Target, a putative 4-hydroxy-4-methyl-2-oxoglutarate aldolase from Actinomycetota: MDRLGVLDSRIQAVWPGARVAGPALTIWTRAGDNLLIHQALTVVRPGDVIVVNGEGDESRALIGELIGGRAKARGCAGFVIDGAIRDAEGLGELGMPVFARAVTPAGPYKNGPGRMHETIAVGGVAVAPGDILIGDADGVVMVPQARAAEIADAAEAVLRKEDGMRAEIERGA

Starting binder, a 64-residue minibinder: SELFEEVLKELEEFGEIAKGLSKEAMIAVLMYVVAKYYPELSKDPEVFKKVLKAVKEIVDKYNN

Structure prediction before any mutation:
């Protein structure tokens, strides 16, 4: 688990204490452009993590406080961006978790092209729509959606076995 | 114990963050926390059992 799906170490929380967990809403956009991020705000669901392949470009911020505020209003859990952002302090004041490759003051283009709802590469990791992103002070990991189901099944089996052992002990007493 | 309290704090924080997710996704998130502490937990079976019970309790809290 901890070796599979660990995003490039350059992708880190942009404000202290940011934590994120949720299913990926995936975006690819050309370097320095945020048109598809604006479009994602119209379809994001509560709890989604907006995950962006911004081609690793560090020269132009793809989001800032305005987009962060709109995402918060829609219940977005946070952003994971292979690219740059701005307004790190403002995002922290909003309580909007953002994990990014860089922070820069320069603004984005808004022309496209881009794609949404496809498997993308972020921080060297393939992220499919619905894969679970988990981020904290140490960085970001991805748990594939199918793997999440396997983990849940295994955990439940362990807990049922322990409950059964406890019931047998009580009957034998 | 000091280990249990440390793990429980993170489990509760991530449980709150994950409270609107599917049951499967929440369990995966909480087990990520468990995996972070596995080296210490593997050496203390009593604390490990408490941690797994806490995972179940948090999942039940947010999925009932």
């Amino acid at each position: 688990m901890d070796r599979l799906g660990v995003l490039d170490s350059r992708i880190q929380a942009v404000w202290p204490g940011a934590r994120v967990a949720g299913p990926a809403l995936t975006i690819w956009t050309r370097a320095g452009d945020n048109l598809l991020i604006h479009q994602a705000l119209t379809v994001v669901r509560p709890g989604d993590v907006i995950v962006v392949n911004g081609e690793g470009d560090e020269s132009r911020a793809l989001i800032g406080e305005l987009i962060g505020g709109r995402a918060k209003a829609r219940g977005c859990a946070g952003f994971v961006i292979d690219g740059a952002i701005r307004d790190a302090e403002g995002l922290g004041e909003l309580g909007m978790p953002v994990f990014a490759r860089a922070v820069t003051p320069a603004g984005p283009y808004k022309n496209g092209p881009g794609r949404m709802h496809e498997t993308i590469a972020v921080g060297g990791v393939a992220v499919a729509p619905g894969d679970i992103l988990i981020g904290d002070a140490d960085g970001v990991v991805m748990v594939p959606q199918a793997r999440a189901a396997e983990i849940a099944d295994a955990a439940e089996a362990v807990l049922r076995k322990e409950d059964g052992m406890r019931a047998e002990i009580e009957r034998g007493a | 114990s000091e280990l249990f309290e440390e793990v429980l704090k993170e489990l509760e924080e991530f449980g709150e963050i994950a409270k609107g997710l599917s049951k499967e996704a929440m369990i995966a998130v909480l087990m990520y926390v468990v995996a972070k502490y596995y080296p210490e937990l593997s050496k203390d079976p009593e604390v490990f059992k408490k941690v797994l019970k806490a995972v179940k309790e948090i999942v039940d809290k947010y999925n009932n």

The site combines a largely nonpolar strand surface (target A21, G22, I132, I134, V141), charged loop residues (target R19, D136) and a helical stretch from target A148 onward. Binder helices 1 and 2 cover the strands, while helices 2 and 3 meet the helical stretch. All structures and binding outcomes here come from a model, not from measurement.

Each variant is compared with the parent sequence, the best design so far, and its mutations are kept only if it comes out ahead. Residues belong to the binder unless marked as the target's.

## Variant 1: F14H

F14, in helix 1, packs against target R19, A21, I134 and D136. With histidine there, predicted binding is reduced. H14 hydrogen-bonds to target R19 and D136 but gives up the nonpolar contacts, which are apparently worth more.

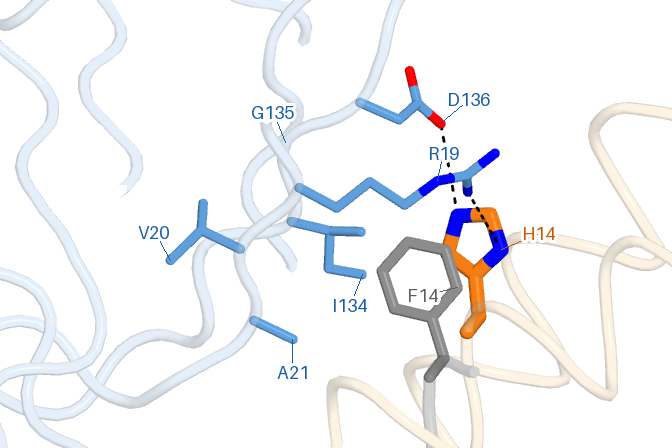
F14H beside target R19, A21, I134 and D136, with the old side chain gray, the new one orange and target residues blue. In every panel, a dashed line is a polar contact in that particular model; the text goes by what most predictions agree on, which may be fewer bonds.

## Variant 2: E13M, E24Y, K53I

E13 forms a salt bridge with target R19, E24 rests on target A149 and A152, and K53 sits near the like-charged target R166. This variant is inferior by the score. M13 merely packs on the arginine, Y24 reaches the same alanines, and I53 makes little contact. The lost salt bridge may outweigh any relief from repulsion.

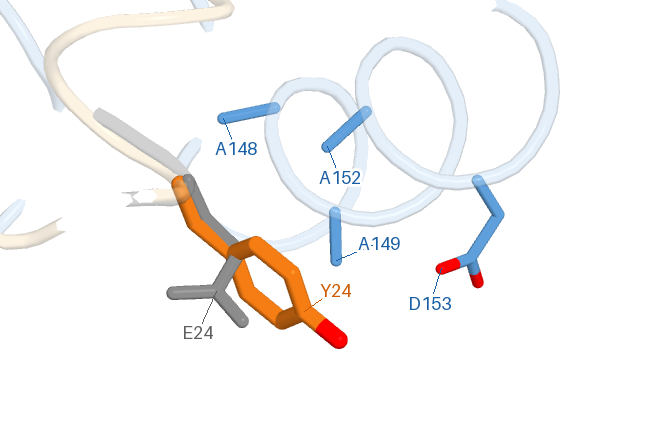
E24Y near target A148, A149 and A152.

## Variant 3: L21M, Y38R

L21, in the loop after helix 1, touches target G22, while Y38 has no stable partner. Computed binding goes up, and both mutations enter the parent sequence. M21 now also reaches target I132, whereas R38 makes no lasting contact in this model. The flexible methionine plausibly improves nonpolar coverage, although Y32 loses its hydrogen bond to target D136.

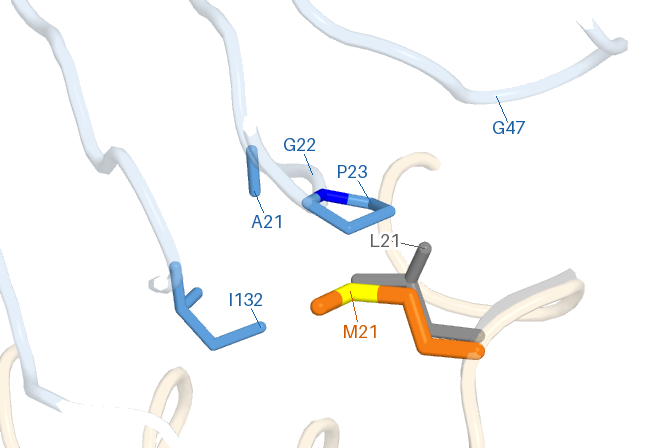
L21M beside target G22 and I132.

## Variant 4: E10W, Y32R

E10 pairs with target R19 and lies near the like-charged target D136. Y32, in helix 2, covers target I134 and V141. Predicted binding falls sharply, and the model cannot place the binder reliably. Removing a salt bridge and putting a charge on nonpolar surface could each contribute.

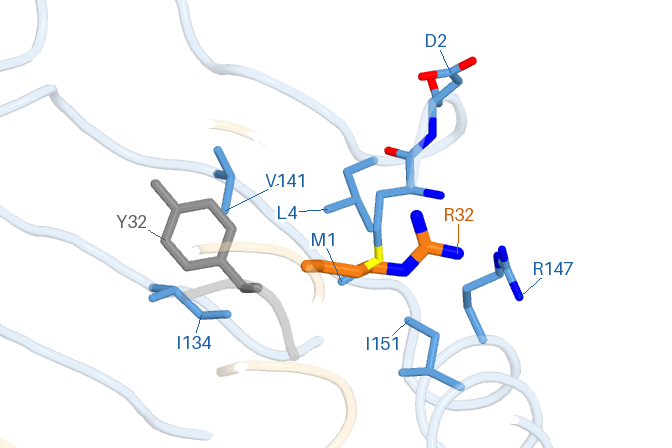
Y32R laid onto the earlier pose, near target M1, I134 and V141.

## Variant 5: I17F, A25L, K53F

I17 lies on target R19 and A21, A25 touches target I132, and K53 is near target R166. The variant is predicted to bind much more weakly. All three larger residues find contacts, adding target V20, G22 and E162 respectively, but M21 loses its packing and F14 leaves target A21. The extra bulk seems to displace useful neighbors.

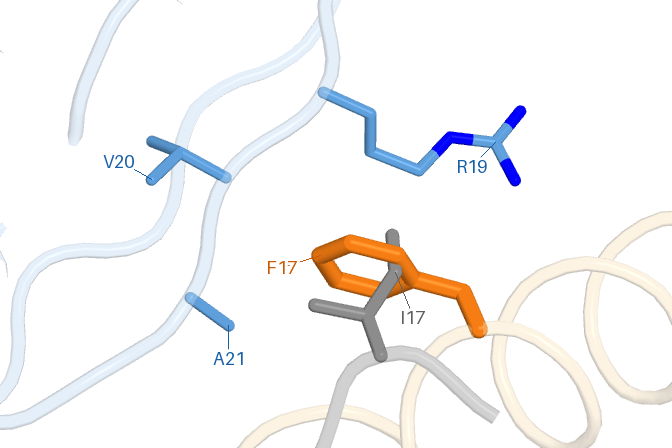
I17F against target R19, V20 and A21.

## Variant 6: E24P, M26F, V47A

E24 contacts target A149 and A152; neither M26 nor V47 engages the target consistently. The result is superior by the score, so all three carry forward. P24 only grazes target A148, A149 and A152, and F26 and A47 remain without partners. In helix 3, K49 trades target E162 for I169, and L52 gains target L159. Proline suits the first turn of a helix and may steady helix 2, but the contacts don't single out a cause.

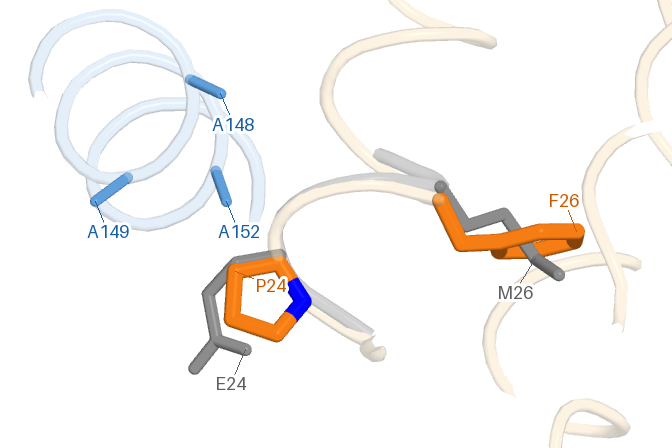
E24P and M26F, with target A148, A149 and A152.

## Variant 7: E10G, I17V, A18M

In helix 1, E10 pairs with target R19, I17 covers target R19, V20 and A21, and A18 brushes target A21. Computed binding drops steeply. V17 keeps its partners, but G10 and M18 have none, and the binder shifts, taking M21 off the strands. Glycine removes a salt bridge and may also loosen the helix.

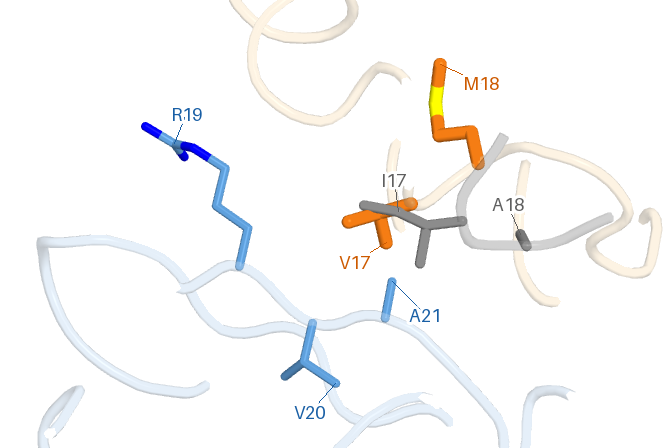
I17V and A18M near target R19, V20 and A21.

## Variant 8: A28V

A28, in helix 2, faces target A148 and I151. With valine, the binder is predicted to bind more tightly, and the mutation joins the parent sequence. V28 keeps both contacts and adds target I132 and V143. Its two extra methyl groups probably fill a hollow between strands and helix, outweighing lost contacts at M31 and K49.

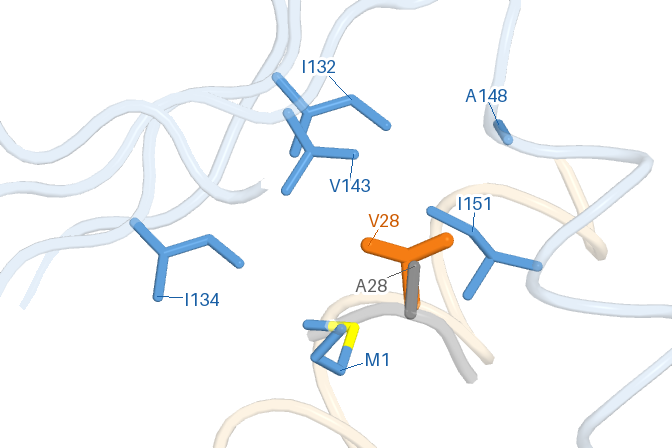
A28V among target I132, V143, A148 and I151.

## Variant 9: I17P, P24L, S42L

I17 packs along target R19 to A21, P24 rests on target A148, and S42 skims target G172. Predicted binding is greatly reduced. L24 adds target A149, but P17 and L42 make no lasting contact, the binder moves, and E13 loses its salt bridge. Proline late in helix 1 likely distorts the backbone as well as removing packing.

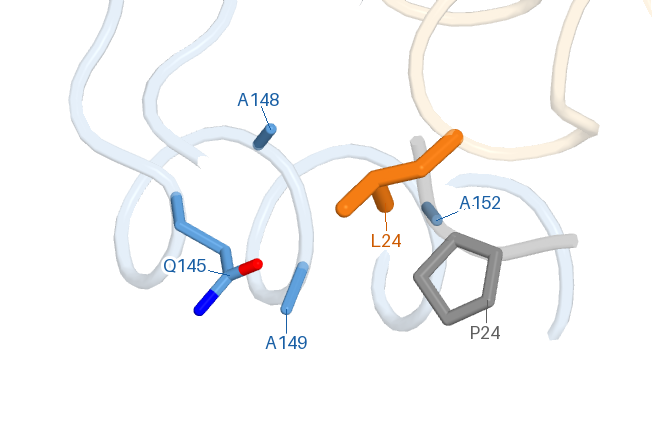
P24L near target A148 and A149.

## Variant 10: E13K, P24L, Y32R

E13 pairs with target R19, and P24 touches target A148. Y32 covers target I134 and V141 and, in the current parent sequence, again hydrogen-bonds to target D136. This combination is far inferior by the score and yields no dependable complex. K13 would face a positive arginine, while R32 would strip an aromatic ring from nonpolar surface.

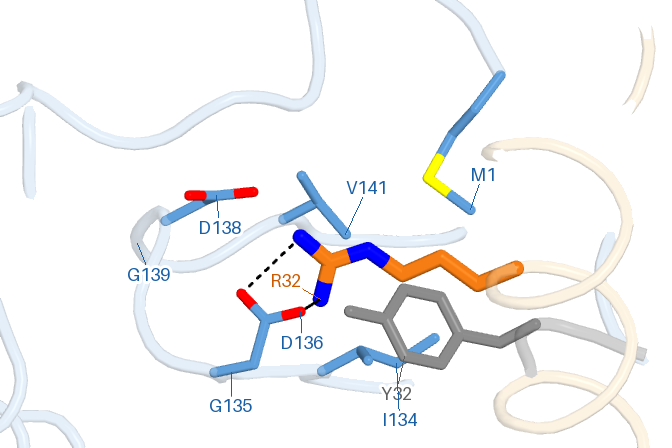
Y32R near target I134, D136 and V141.

## Variant 11: P24F, Y32R

P24 sits against target A148, and Y32 spans target I134, D136 and V141. Computed binding goes down heavily, with no trustworthy placement. Y32R is common to three such outcomes, which makes it a strong suspect, though it is never tested alone.

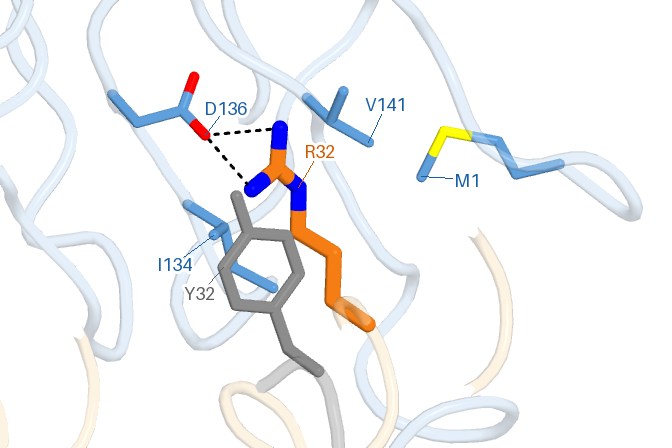
Y32R with target M1, I134, D136 and V141.

## Variant 12: V29Y

V29, in helix 2, nestles against target A21 and I134. Tyrosine is predicted to bind far more weakly, and the model finds no convincing arrangement. This single mutation suggests that a space suited to valine cannot hold an aromatic ring.

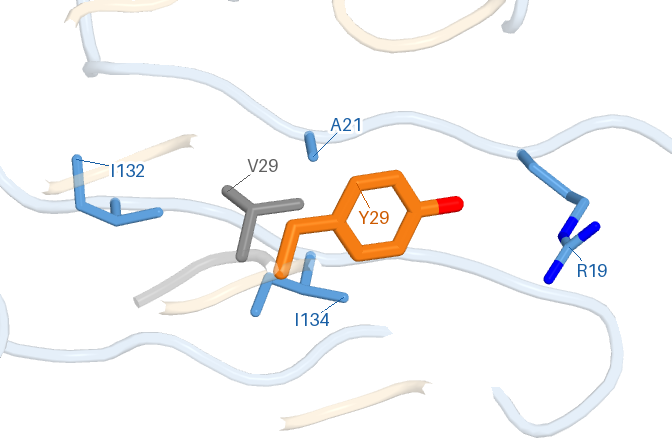
V29Y near target A21, I132 and I134.

## Variant 13: P24W, A25L, R38Y

P24 and A25 touch target A148 and I132 respectively, and R38 by now packs on target A173. Predicted binding is much reduced, and the binder's position becomes uncertain. Crowding at the start of helix 2 is plausible, since both variants carrying A25L fare badly.

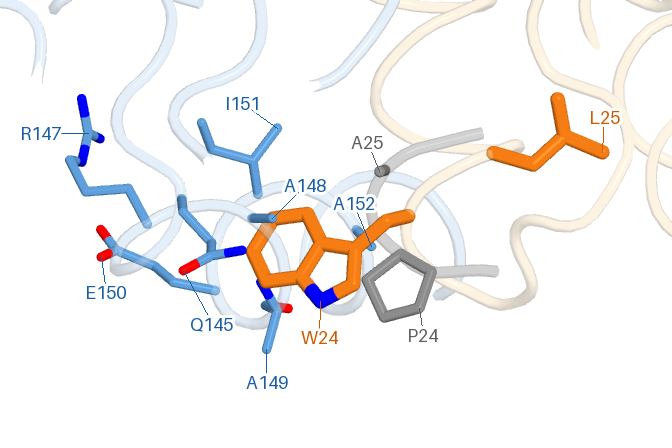
P24W and A25L laid onto the earlier pose, near target A148, A149 and A152.

## Variant 14: K36H, K56R

K36 forms a salt bridge with target D136, and K56 lies on target L159. The pair is far inferior by the score. H36 hydrogen-bonds to target D138 instead, while R56 keeps its packing and gains a salt bridge to target D163. F14 and I17 both lose target A21, so the new polar contacts seem poor compensation for the original charge pair and packing.

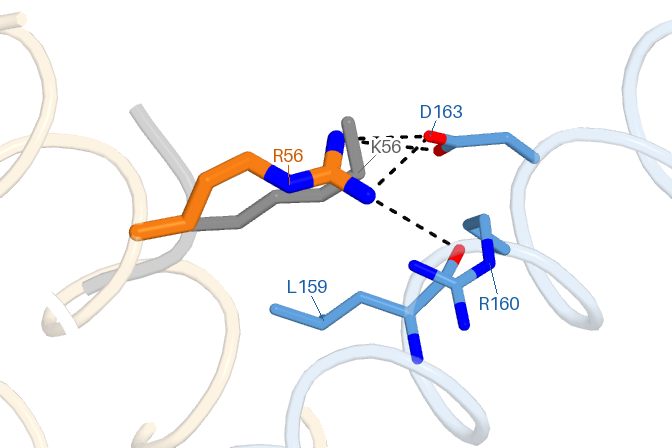
R56 of the K56R mutation, near target L159 and D163.

## Variant 15: Y32I, R38F

Y32 packs on target I134 and V141 and hydrogen-bonds to target D136, while R38 touches target A173. Computed binding goes down. I32 contacts target I134 and V143, and F38 has no stable partner. Isoleucine preserves a plausible complex, unlike the arginine variants, but probably misses tyrosine's reach and hydroxyl.

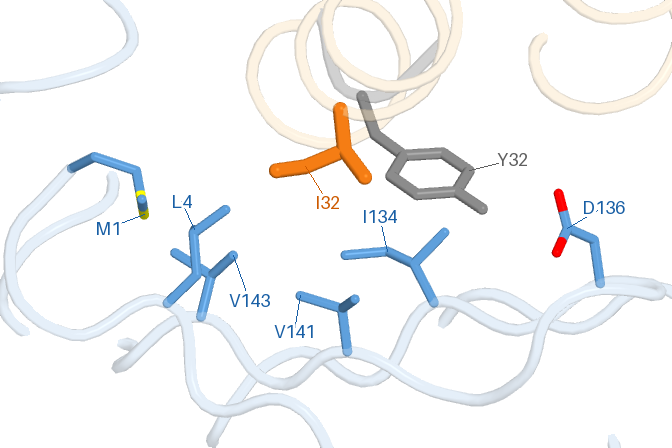
Y32I among target I134, D136, V141 and V143.

## Variant 16: K36Y, S42M, P45I

K36 pairs with target D136, S42 lightly touches target G172, and P45 meets target I169. This variant is predicted to bind much more weakly and has no reliable docked structure. Losing the K36 charge again is one possible reason; replacing the proline early in helix 3 is another.

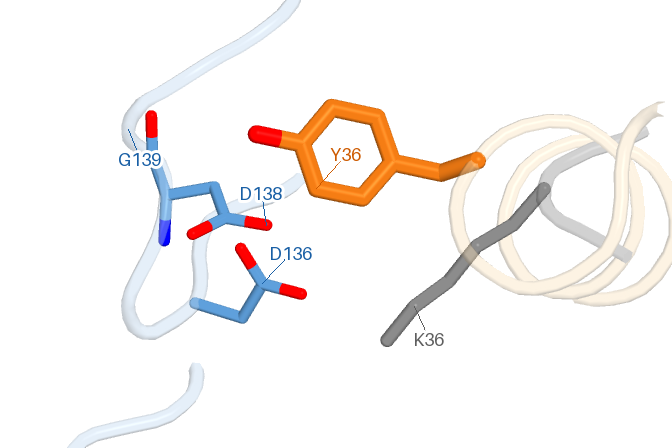
K36Y near target D136 and D138.

## Variant 17: R38H, S42N, F48A

R38 and S42 lie by target A173 and G172 respectively, and F48 packs on target E168 and I169. Predicted binding drops by a large margin. None of the replacements holds a contact, and the distant F14 loses most of its packing. Removing the F48 ring may undermine helix 3 and alter how the whole binder sits.

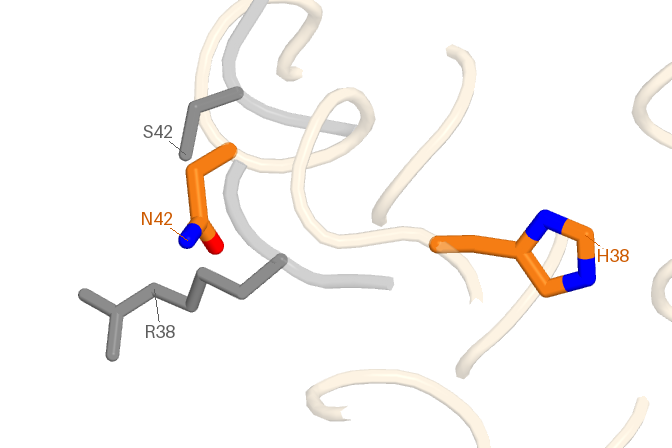
R38H and S42N, with the old binder laid onto the new pose and no target residue close enough to draw.

## Variant 18: I27Y, R38D, L52R

I27 contacts target A152 and E156, R38 touches target A173, and L52 covers target L159 and M165. By the score, the variant is far inferior. The binder shifts, with Y27 landing on target I134, D38 and R52 left without partners, and V28 losing target I132. Added bulk at 27 and a charge at 52 likely both fit poorly against the target's helices.

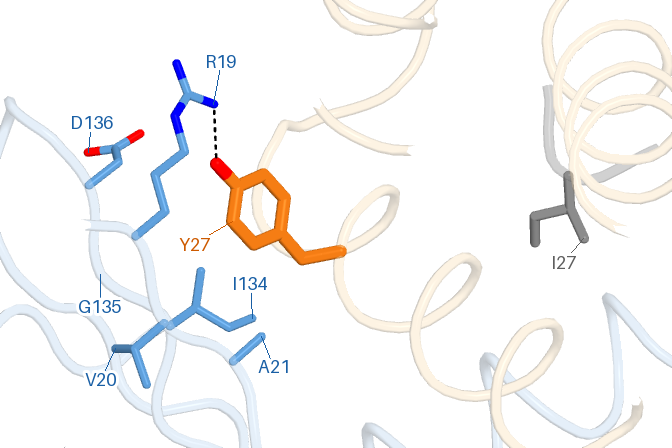
I27Y, with the old binder laid onto the new pose, near target R19, A21, I134 and D136.

## What the predictions favor

The best design is variant 8, which carries L21M, E24P, M26F, A28V, Y38R and V47A. It is far superior to the start by the score, and its interface is modelled with confidence.

Final sequence: SELFEEVLKELEEFGEIAKGMSKPAFIVVLMYVVAKYRPELSKDPEAFKKVLKAVKEIVDKYNN

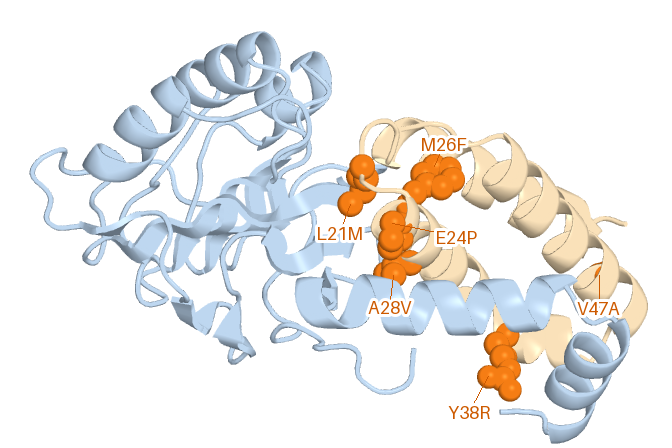
The final complex, with the target pale blue, the binder pale orange and side chains that differ from the start as orange spheres.

The predictions favor closely fitted nonpolar side chains over target A21, I132 and I134: phenylalanine at 14, isoleucine at 17, methionine at 21, alanine at 25 and valine at 28 and 29. Tyrosine at 32 supplies both packing and a hydrogen bond. Around this core, they favor acidic residues at 10 and 13 for target R19, and lysine at 36 for target D136. Against the target's helices, the preferred design has a compact P24 and nonpolar I27, F48 and L52.

Only positions 14, 28 and 29 are tested singly, so the other preferences are less certain. The patterns to avoid are bulk at 25 or 29, a polar ring at 14, charge at 32 or 52, glycine or proline within helix 1, and loss of the salt bridges to target R19 and D136.